**Target**, an addiction module protein from Gammaproteobacteria: MKTLENYPIVELKLIYHLLSAQVPLHPELIESELLRDIQSCLLHQAMIEGIEVSTHEAWTEWLIRK

**Starting binder**, the first working design: SEEAERLVEEILEEVREKLSALEELTAESISRIFLAAFARIDEVLANFPPEIIRFFRRVLAKRLSEVYHEVWVKRYLEELARQ

This is the structural model for those sequences.
Amino acid sequence: MKTLENYPIVELKLIYHLLSAQVPLHPELIESELLRDIQSCLLHQAMIEGIEVSTHEAWTEWLIRK
Amino acid sequence: SEEAERLVEEILEEVREKLSALEELTAESISRIFLAAFARIDEVLANFPPEIIRFFRRVLAKRLSEVYHEVWVKRYLEELARQ
């Protein structure tokens, strides 16, 4: 069984980036435990790297960077 | 058009205010706010060609995800600071 920590960060970034853009059309995604766990993992890593996660521009730039 | 772009910005500011005022960011409460925003686009732009309405709905959807992110993360960081 794999945990989120076992997946490459680049893969998690891509999945989150694509799914988060769908939230306005599919608000039920807000309650997804999987999407929430991916978001938490990515937020933690971005904050360690010093990214200003509260601004969408900085967050998005970090998500699309490899 | 410039009028439609101003409408989108007005809608986004109202959405930001409504989301920020929620006690809890639930799928139900957010869905009501987003559906109202899309309905306002449909209503105000009703006389435009359908392809123009679809374009601005896509613009609104993208911007709504950005506003939601910023509201959610701000609350997340405020909660961390209270610990």

Everything below, structures and outcomes alike, was computed; nothing here was measured in an assay.

## Design 1: positions 27, 30, 38 and 66

This design carried four mutations to the binder: alanine 27 to asparagine, isoleucine 30 to tyrosine, phenylalanine 38 to valine and glutamate 66 to asparagine. With all four made, recognition of the target was predicted to deteriorate severely, so the starting design remained the working design. Before the change, three of these residues lined the binder's second helix: Ala27 made a backbone hydrogen bond to the target's Glu31, Ile30 lay against the target's Ile30, and Phe38 covered the target's Pro24 and Leu25. Glu66, on the third helix, rested against the target's His56. Afterwards the model could not place the binder reliably, so there were no new contacts to read. One possible reason is that valine, smaller than phenylalanine, covered the greasy Pro24 and Leu25 less well, but the four mutations cannot be told apart.

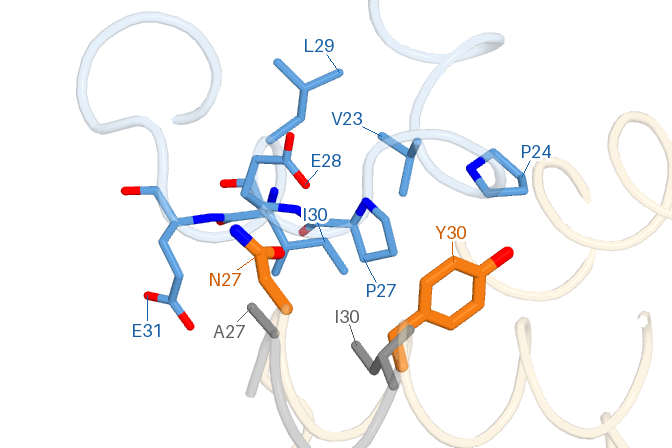
Alanine 27 to asparagine and isoleucine 30 to tyrosine near the target's Ile30 and Glu31, with old side chains in gray, new ones in orange and target residues in blue. Dashes in these pictures mark polar contacts in a single prediction; some don't hold up in repeat predictions, and the text doesn't count them.

## Design 2: position 69

Here histidine 69 became glutamine, a single mutation on the binder's third helix. Given this change, the binder was expected to bind the target worse, and the working design stayed as it was. His69 had made a side-chain hydrogen bond to the backbone of the target's Val53 while resting against His56 and Trp59. Gln69 instead lay against the target's Tyr16 and made a hydrogen bond to Trp59. Nearby, the binder's Ser65 gained a hydrogen bond to the backbone of Ser20, but Glu70 lost its bond to the backbone of His56. A likely reason is that histidine offers both an aromatic ring and hydrogen bonding, and glutamine keeps only the second.

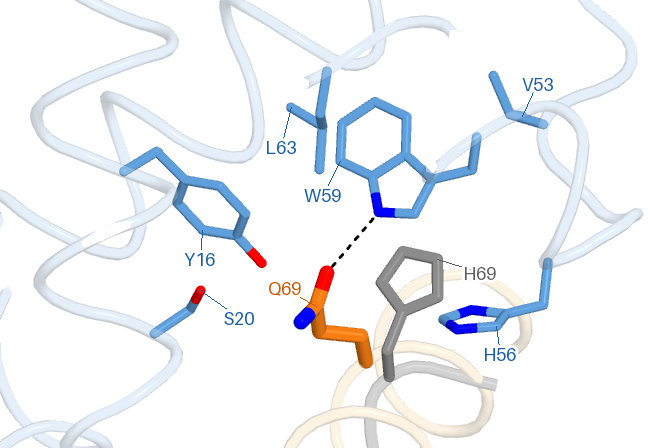
Histidine 69 to glutamine, shown with the target's Tyr16, Val53, His56 and Trp59.

## Design 3: positions 30, 38, 64 and 70

Four mutations were tested together: isoleucine 30 to valine, phenylalanine 38 to leucine, leucine 64 to phenylalanine and glutamate 70 to aspartate. Binding to the target was examined for this variant, and the predicted result was a large loss relative to the working design, which was kept. Ile30 had met the target's Ile30, Phe38 had covered Pro24 and Leu25, and Leu64, on the third helix, had sat against Pro24. Glu70 had made a side-chain hydrogen bond to the backbone of His56. The new binding mode was too uncertain to interpret. Each swap was chemically mild, yet the set failed in the model. Aspartate's shorter side chain may have reached His56 less easily, though nothing here isolates it.

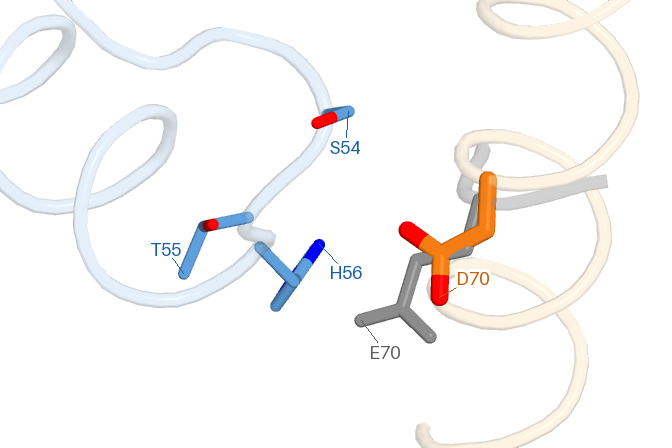
Glutamate 70 to aspartate, shown with the target's Ser54, Thr55 and His56.

## Design 4: positions 64, 66, 70 and 77

The binder's third helix took four mutations: leucine 64 to methionine, glutamate 66 to lysine, glutamate 70 to glutamine and leucine 77 to proline. Should all four be made, recognition of the target was predicted to fall far below that of the working design, which therefore stood. In it, Leu64 touched the target's Pro24, Glu66 and Glu70 both met His56, and Leu77 nestled against Met47 and Val53. No dependable arrangement emerged for the variant. The proline is a plausible culprit, since proline tends to disrupt a helix and this one carries much of the interface, but the other three mutations came with it.

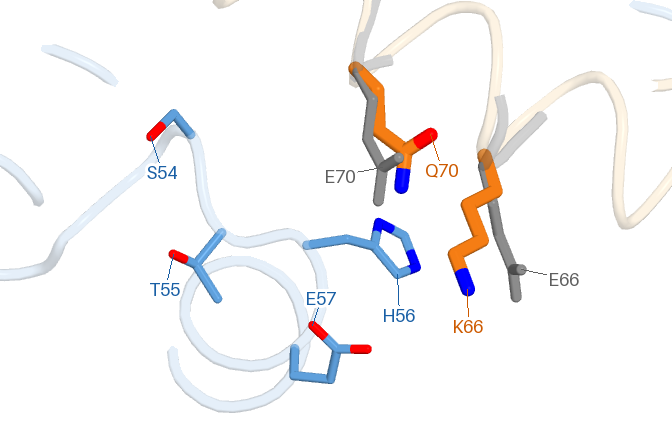
Glutamate 70 to glutamine and glutamate 66 to lysine, shown with the target's Ser54, Thr55, His56 and Glu57.

## Design 5: position 64

This time leucine 64 was changed to arginine, and nothing else. Given that mutation, the binder was expected to bind the target much worse, and the working design was unchanged. Leu64 had rested against the target's Pro24, in the middle of the contact made by the third helix. With arginine there, the model lost any settled view of how the two proteins met. Because this mutation stood alone, the predicted loss belongs to it. The probable reason is that a long, charged side chain is a poor match for a nonpolar proline.

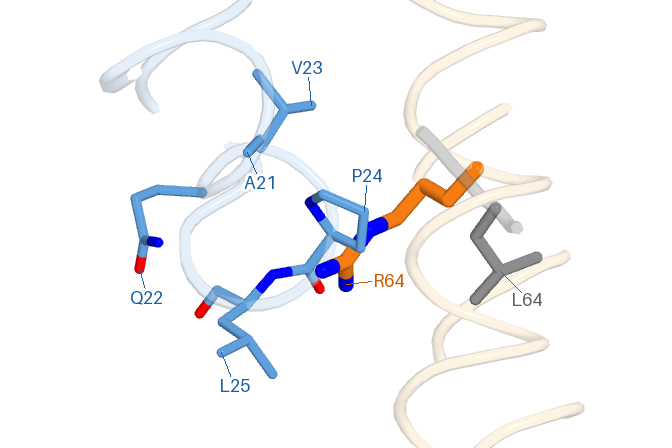
Leucine 64 to arginine, laid onto the earlier pose beside the target's Val23, Pro24 and Leu25.

## Design 6: positions 30 and 77

Two nonpolar positions changed: isoleucine 30 to glutamate and leucine 77 to phenylalanine. Binding was examined for the pair, and the computed result was a large loss against the working design, which was carried on. Ile30 had faced the target's own Ile30, a pairing of two greasy side chains. Leu77, near the end of the third helix, had touched the target's Met47 and Val53. The variant's placement was again unreliable. Glutamate's negative charge probably suited the target's Ile30 badly, although the phenylalanine may have contributed as well.

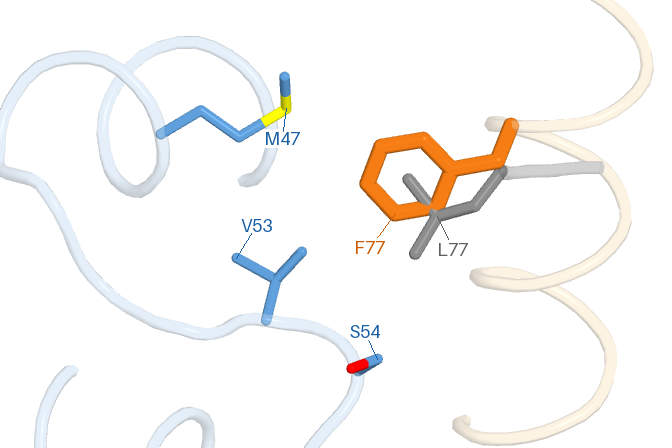
Leucine 77 to phenylalanine, shown with the target's Met47, Val53 and Ser54.

## Design 7: positions 27, 61, 66 and 80

The four mutations were alanine 27 to glycine, alanine 61 to serine, glutamate 66 to aspartate and leucine 80 to serine. Should they be made together, recognition of the target was predicted to deteriorate greatly, leaving the working design in place. Ala27 had supplied the backbone hydrogen bond to the target's Glu31, and Glu66 had touched His56. The other two sat at the margins: Ala61 only grazed Pro24 and Leu25, and Leu80 was just within reach of Met47. The model gave no trustworthy picture of the new interface. Glycine may have loosened the second helix, because it is more flexible than alanine, but the grouping leaves that open.

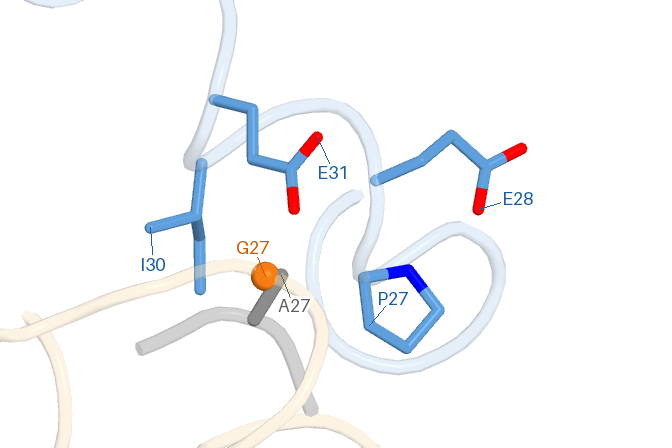
Alanine 27 to glycine, shown with the target's Pro27, Glu28, Ile30 and Glu31.

## Design 8: positions 64 and 66

Leucine 64 became phenylalanine and glutamate 66 became tyrosine. With both mutations, the binder was expected to bind the target far worse, so neither was adopted. This time the contacts could be read. Phe64 made only a faint contact with the target's Pro24, where Leu64 had sat firmly. Tyr66 still rested against His56, as Glu66 had, but the neighboring Glu70 lost its hydrogen bond to the backbone of His56. Phenylalanine's bulkier ring may simply have fitted poorly beside Pro24, though the pair cannot be separated.

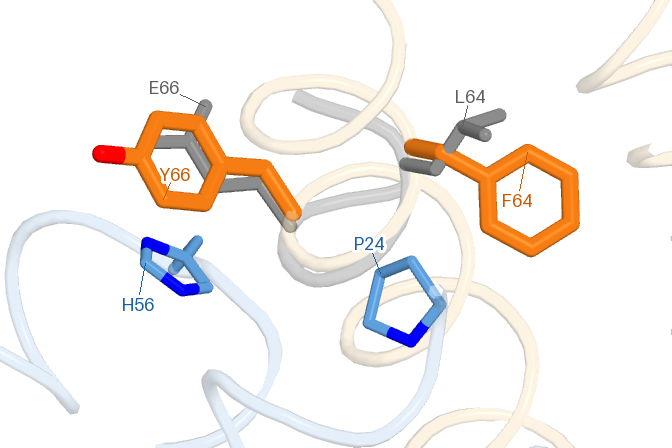
Glutamate 66 to tyrosine and leucine 64 to phenylalanine, shown with the target's His56 and Pro24.

## Design 9: position 76

A single mutation turned tyrosine 76 into glutamine, late in the third helix. Binding to the target was examined for this variant, and the predicted result was a large loss relative to the working design, which continued unchanged. Tyr76 had lain against the target's Leu43; Gln76 hardly met it. The effect also appeared at a distance, as Glu70 lost both its hydrogen bond to the backbone of His56 and its wider contact with that residue. The likely reason is that glutamine, polar and without a ring, covers a greasy leucine less well than tyrosine does.

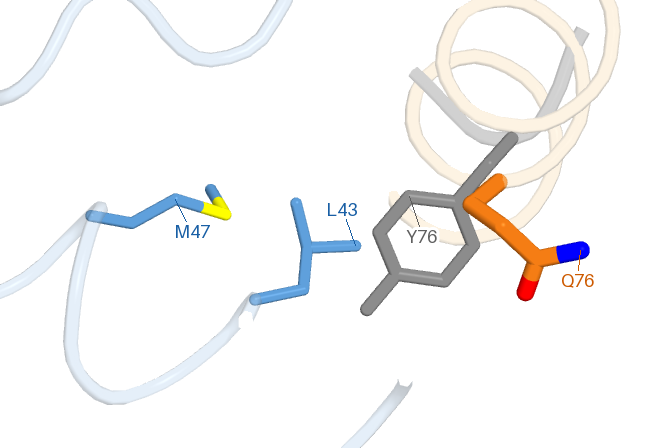
Tyrosine 76 to glutamine, shown with the target's Leu43 and Met47.

## Design 10: positions 30 and 65

This design paired isoleucine 30 to methionine, on the second helix, with serine 65 to alanine, on the third. Should both be made, recognition of the target was predicted to improve, and the pair became part of the working design. The direct contacts kept their partners: Met30 still touched the target's Ile30, and Ala65 still touched Pro24. The binder's Phe34 additionally came against the target's Val23. Both new side chains are nonpolar, which probably suits these nonpolar neighbors, but the two mutations were not tested apart.

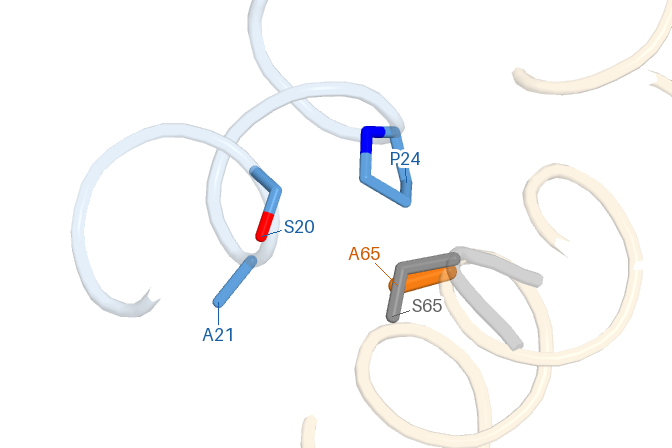
Serine 65 to alanine, shown with the target's Ser20, Ala21 and Pro24.

## Design 11: positions 31 and 66

Serine 31 to valine was combined with glutamate 66 to tyrosine. Given these mutations, the binder was expected to bind the target far worse, and the working design kept Ser31 and Glu66. On paper the variant gained contacts. Val31 touched the target's Pro27, Ile30 and Glu31, where Ser31 had met Pro27 alone, and Tyr66 stayed against His56. Yet Ala27 lost its backbone hydrogen bond to Glu31, Phe34 left Val23, and Glu70 lost its hydrogen bond to the backbone of His56. Perhaps the added greasy contact did not repay the lost polar ones; the model does not say which mutation mattered more.

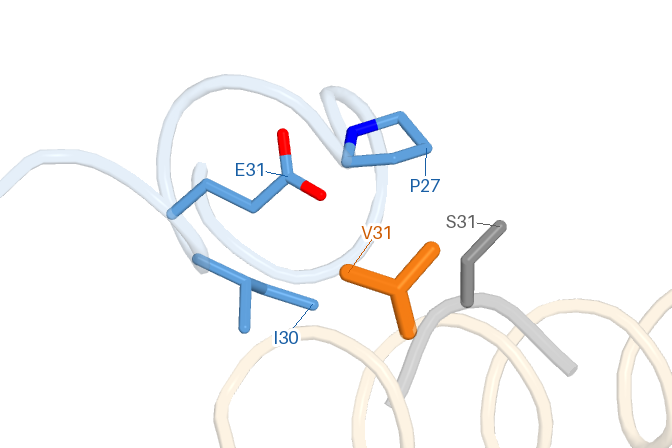
Serine 31 to valine, with the old binder laid onto the new pose beside the target's Pro27, Ile30 and Glu31.

## Design 12: positions 27, 38, 70 and 77

Four mutations came together: alanine 27 to tyrosine, phenylalanine 38 to isoleucine, glutamate 70 to glutamine and leucine 77 to glutamine. Binding was examined for the set, and the computed result was a large loss against the working design, which was retained. There, Ala27 bonded through its backbone to the target's Glu31, Phe38 met Leu25, Glu70 bonded to the backbone of His56, and Leu77 touched Met47. No clear binding mode replaced these contacts. Tyrosine is far larger than alanine and may have crowded the close approach to Glu31, but any of the four could have done harm.

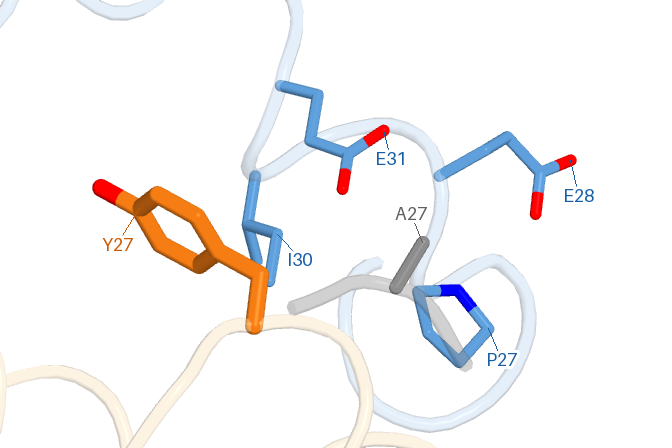
Alanine 27 to tyrosine, laid onto the earlier pose beside the target's Pro27, Glu28, Ile30 and Glu31.

## Design 13: position 61

Alanine 61, on the third helix, was changed to threonine. Should this one mutation be made, recognition of the target was predicted to improve, and Thr61 joined the working design. Ala61 had only brushed the target's Pro24. Thr61 made fuller contact with Pro24 and reached Leu25 as well. Since the mutation stood alone, the predicted gain is its own. Threonine's somewhat larger side chain probably filled space that alanine had left open.

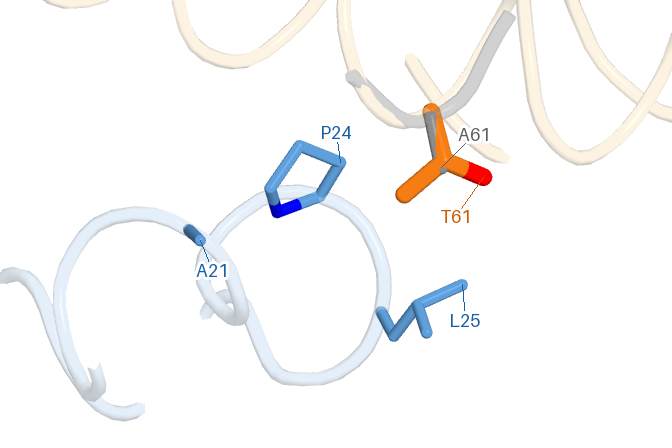
Alanine 61 to threonine, shown with the target's Ala21, Pro24 and Leu25.

## Design 14: positions 27 and 70

Alanine 27 became asparagine and glutamate 70 became phenylalanine. With both in place, the binder was expected to bind the target far worse, so the working design did not change. Ala27 had held its backbone hydrogen bond to the target's Glu31 and touched Glu28. Asn27 gave up that bond and used its side chain to bond to the backbone of Ile30 instead. Phe70 still lay against His56, as Glu70 had. Phe34 moved from Val23 to Ile30, and Phe38 gained Pro24. Losing the backbone bond to Glu31 may have been costly, though the pairing hides each mutation's share.

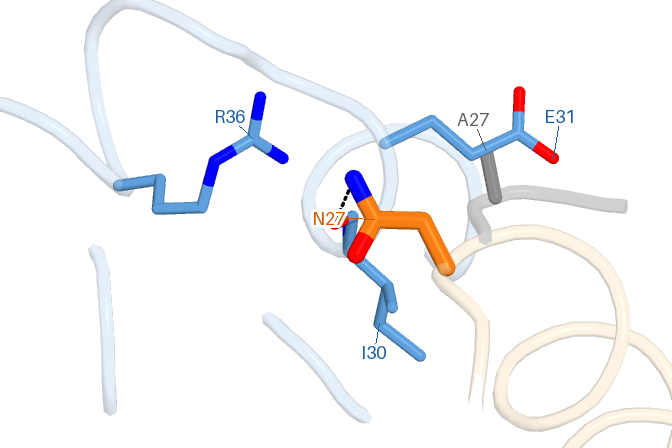
Alanine 27 to asparagine, with the old binder laid onto the new pose beside the target's Ile30, Glu31 and Arg36.

## Design 15: positions 30, 64, 69 and 77

The mutations were methionine 30 to glutamate, leucine 64 to phenylalanine, histidine 69 to phenylalanine and leucine 77 to valine. Binding to the target was examined for all four at once, and the predicted result was a large loss relative to the working design, which held its place. Met30 had touched the target's Ile30, Leu64 had touched Pro24, and Leu77 had touched Met47. His69 had made hydrogen bonds to the backbone of Val53 and to Trp59. The variant's position on the target was left unresolved. Phenylalanine keeps a ring at position 69 but cannot form side-chain hydrogen bonds, which may be part of the reason.

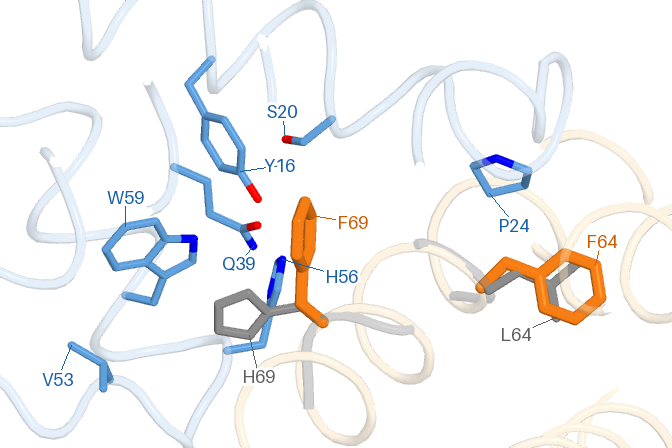
Histidine 69 to phenylalanine and leucine 64 to phenylalanine, laid onto the earlier pose beside the target's Pro24, Val53, His56 and Trp59.

## Design 16: positions 18, 38, 54 and 72

Four mutations were spread over all three helices: lysine 18 to arginine, phenylalanine 38 to tyrosine, arginine 54 to glutamate and tryptophan 72 to asparagine. Should they be made, recognition of the target was predicted to improve, and all four entered the working design. Tyr38 touched the target's Leu25 just as Phe38 had. Asn72 kept the hydrogen bond to Gln39 but lost tryptophan's broader contact with it. Positions 18 and 54 had no lasting contact with the target before or after. The contacts therefore do not explain the gain, and no single mutation can claim it.

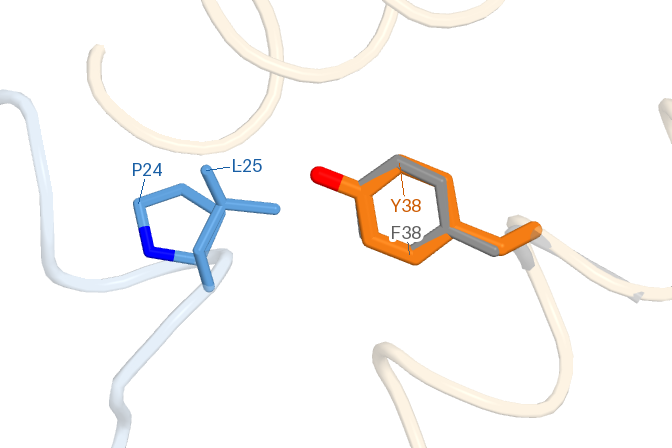
Phenylalanine 38 to tyrosine, shown with the target's Pro24 and Leu25.

## Design 17: positions 27 and 70

Alanine 27 to valine was joined by glutamate 70 to glutamine. Given both mutations, the binder was expected to bind the target much worse, and the working design kept its alanine and glutamate. Val27 touched the target's Glu28 and Glu31 but no longer made the backbone hydrogen bond to Glu31. Gln70 left His56 and made only a marginal contact with Ser54. Tyr76 picked up Ser40 and Met47, while Phe34 lost Val23. Glutamine lacks glutamate's negative charge, which may have weakened its hold near His56, but the valine could matter equally.

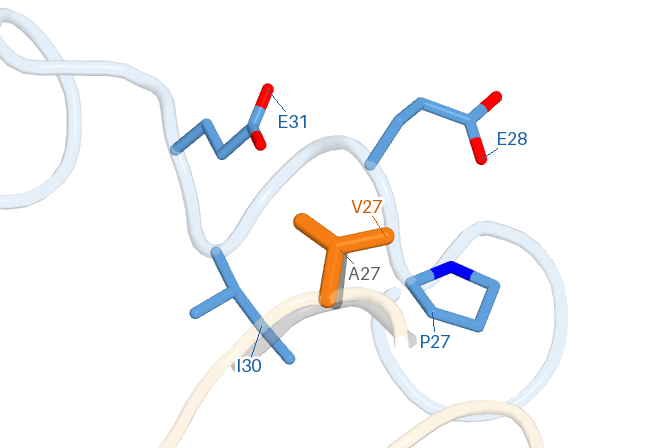
Alanine 27 to valine, shown with the target's Pro27, Glu28, Ile30 and Glu31.

## Design 18: positions 25 and 38

The binder's leucine 25, in the loop before the second helix, became lysine, and tyrosine 38 went back to phenylalanine. Binding was examined for the pair, and the computed result was a loss relative to the working design, which kept Leu25 and Tyr38. The binder's Leu25 had made slight contact with the target's Ile30; Lys25 made no steady contact. Phe38 touched both Pro24 and Leu25 of the target, one more than Tyr38 had. Tyr68 and Asn72 gained hydrogen bonds to Gln39 and Tyr16, while Phe34 lost Val23. With more contacts gained than lost, the interface does not account for the result.

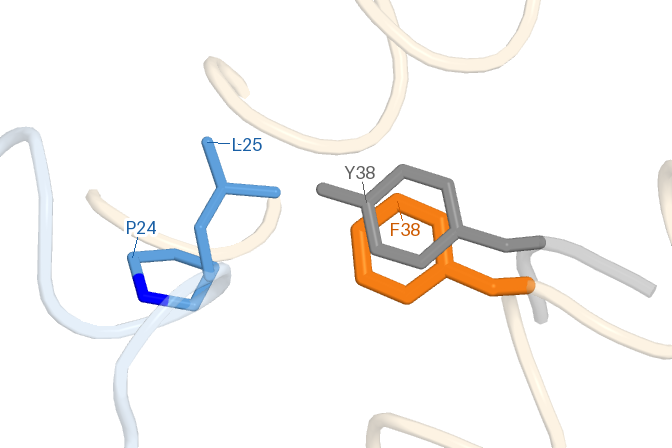
Tyrosine 38 to phenylalanine, shown with the target's Pro24 and Leu25.

## Design 19: position 66

Glutamate 66 was changed to glutamine on its own. Should the mutation be made, recognition of the target was predicted to continue essentially unaltered, and the working design kept Glu66. Both side chains rested against the target's His56. The two are similar in size and differ mainly in charge, so the negative charge at this position is probably not essential.

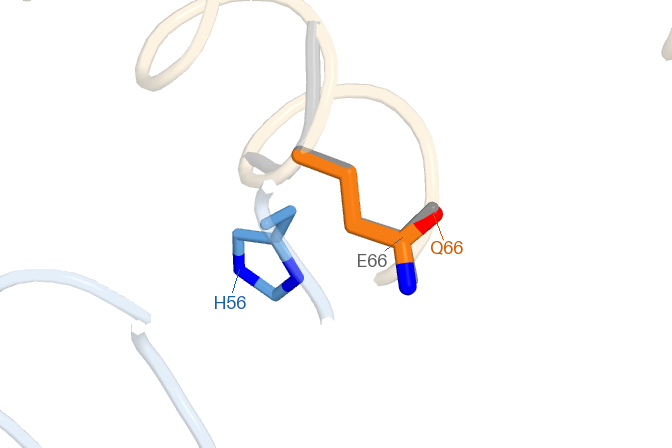
Glutamate 66 to glutamine, shown with the target's His56.

## The final design

The overall best was the working design that emerged from Design 16. It differed from the start by methionine 30, alanine 65, threonine 61, arginine 18, tyrosine 38, glutamate 54 and asparagine 72, and it was predicted to bind far better than the starting design.

**Final binder:** SEEAERLVEEILEEVRERLSALEELTAESMSRIFLAAYARIDEVLANFPPEIIEFFRRVLTKRLAEVYHEVNVKRYLEELARQ

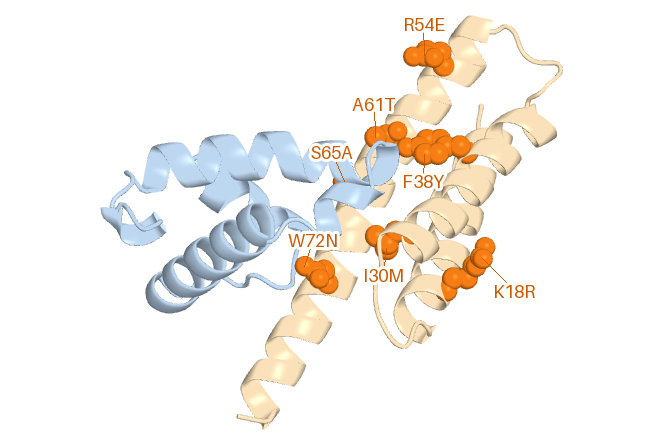
The whole final complex, with the target in pale blue, the binder in pale orange and the side chains that differ from the start as orange spheres.

## What this target wants from a binder

The modelled interface rested on the binder's second and third helices. Its nonpolar center lay around the target's Pro24, Leu25 and Ile30. There the predictions favor leucine at 64, where arginine alone was very costly and every group containing phenylalanine or methionine also failed. They favor threonine at 61, the one gain traced to a single mutation. Methionine at 30 and alanine at 65 look suitable, but they were tested only as a pair. Tyrosine at 38 came in with a successful group, so its own value is unproven. Phe34 also served this region in the model, but it was never varied.

At the target's Glu31, the predictions favor keeping alanine at 27, whose backbone made a hydrogen bond. Asparagine, glycine, tyrosine and valine all appeared in variants that fell badly, though always with other mutations. Serine at 31 is likewise the safer choice, on the evidence of one pair.

Around Val53, His56 and Trp59, the predictions favor histidine at 69, which combines a ring with hydrogen bonding; glutamine alone was worse. Glutamate at 70 is favored more tentatively, since its replacements always had company. Position 66 is more forgiving: glutamine did as well as glutamate, while other changes there were never isolated.

Toward the far end, the predictions favor tyrosine at 76 against Leu43, where glutamine alone was very costly, and leucine at 77 against Met47, where every replacement sat in a failing group. Asparagine at 72 kept a hydrogen bond to Gln39 within a successful group.

What the predictions advise against most clearly is charge at 64 and the loss of the ring at 76. They also suggest caution about counting contacts, since several variants gained new ones and were still expected to bind worse.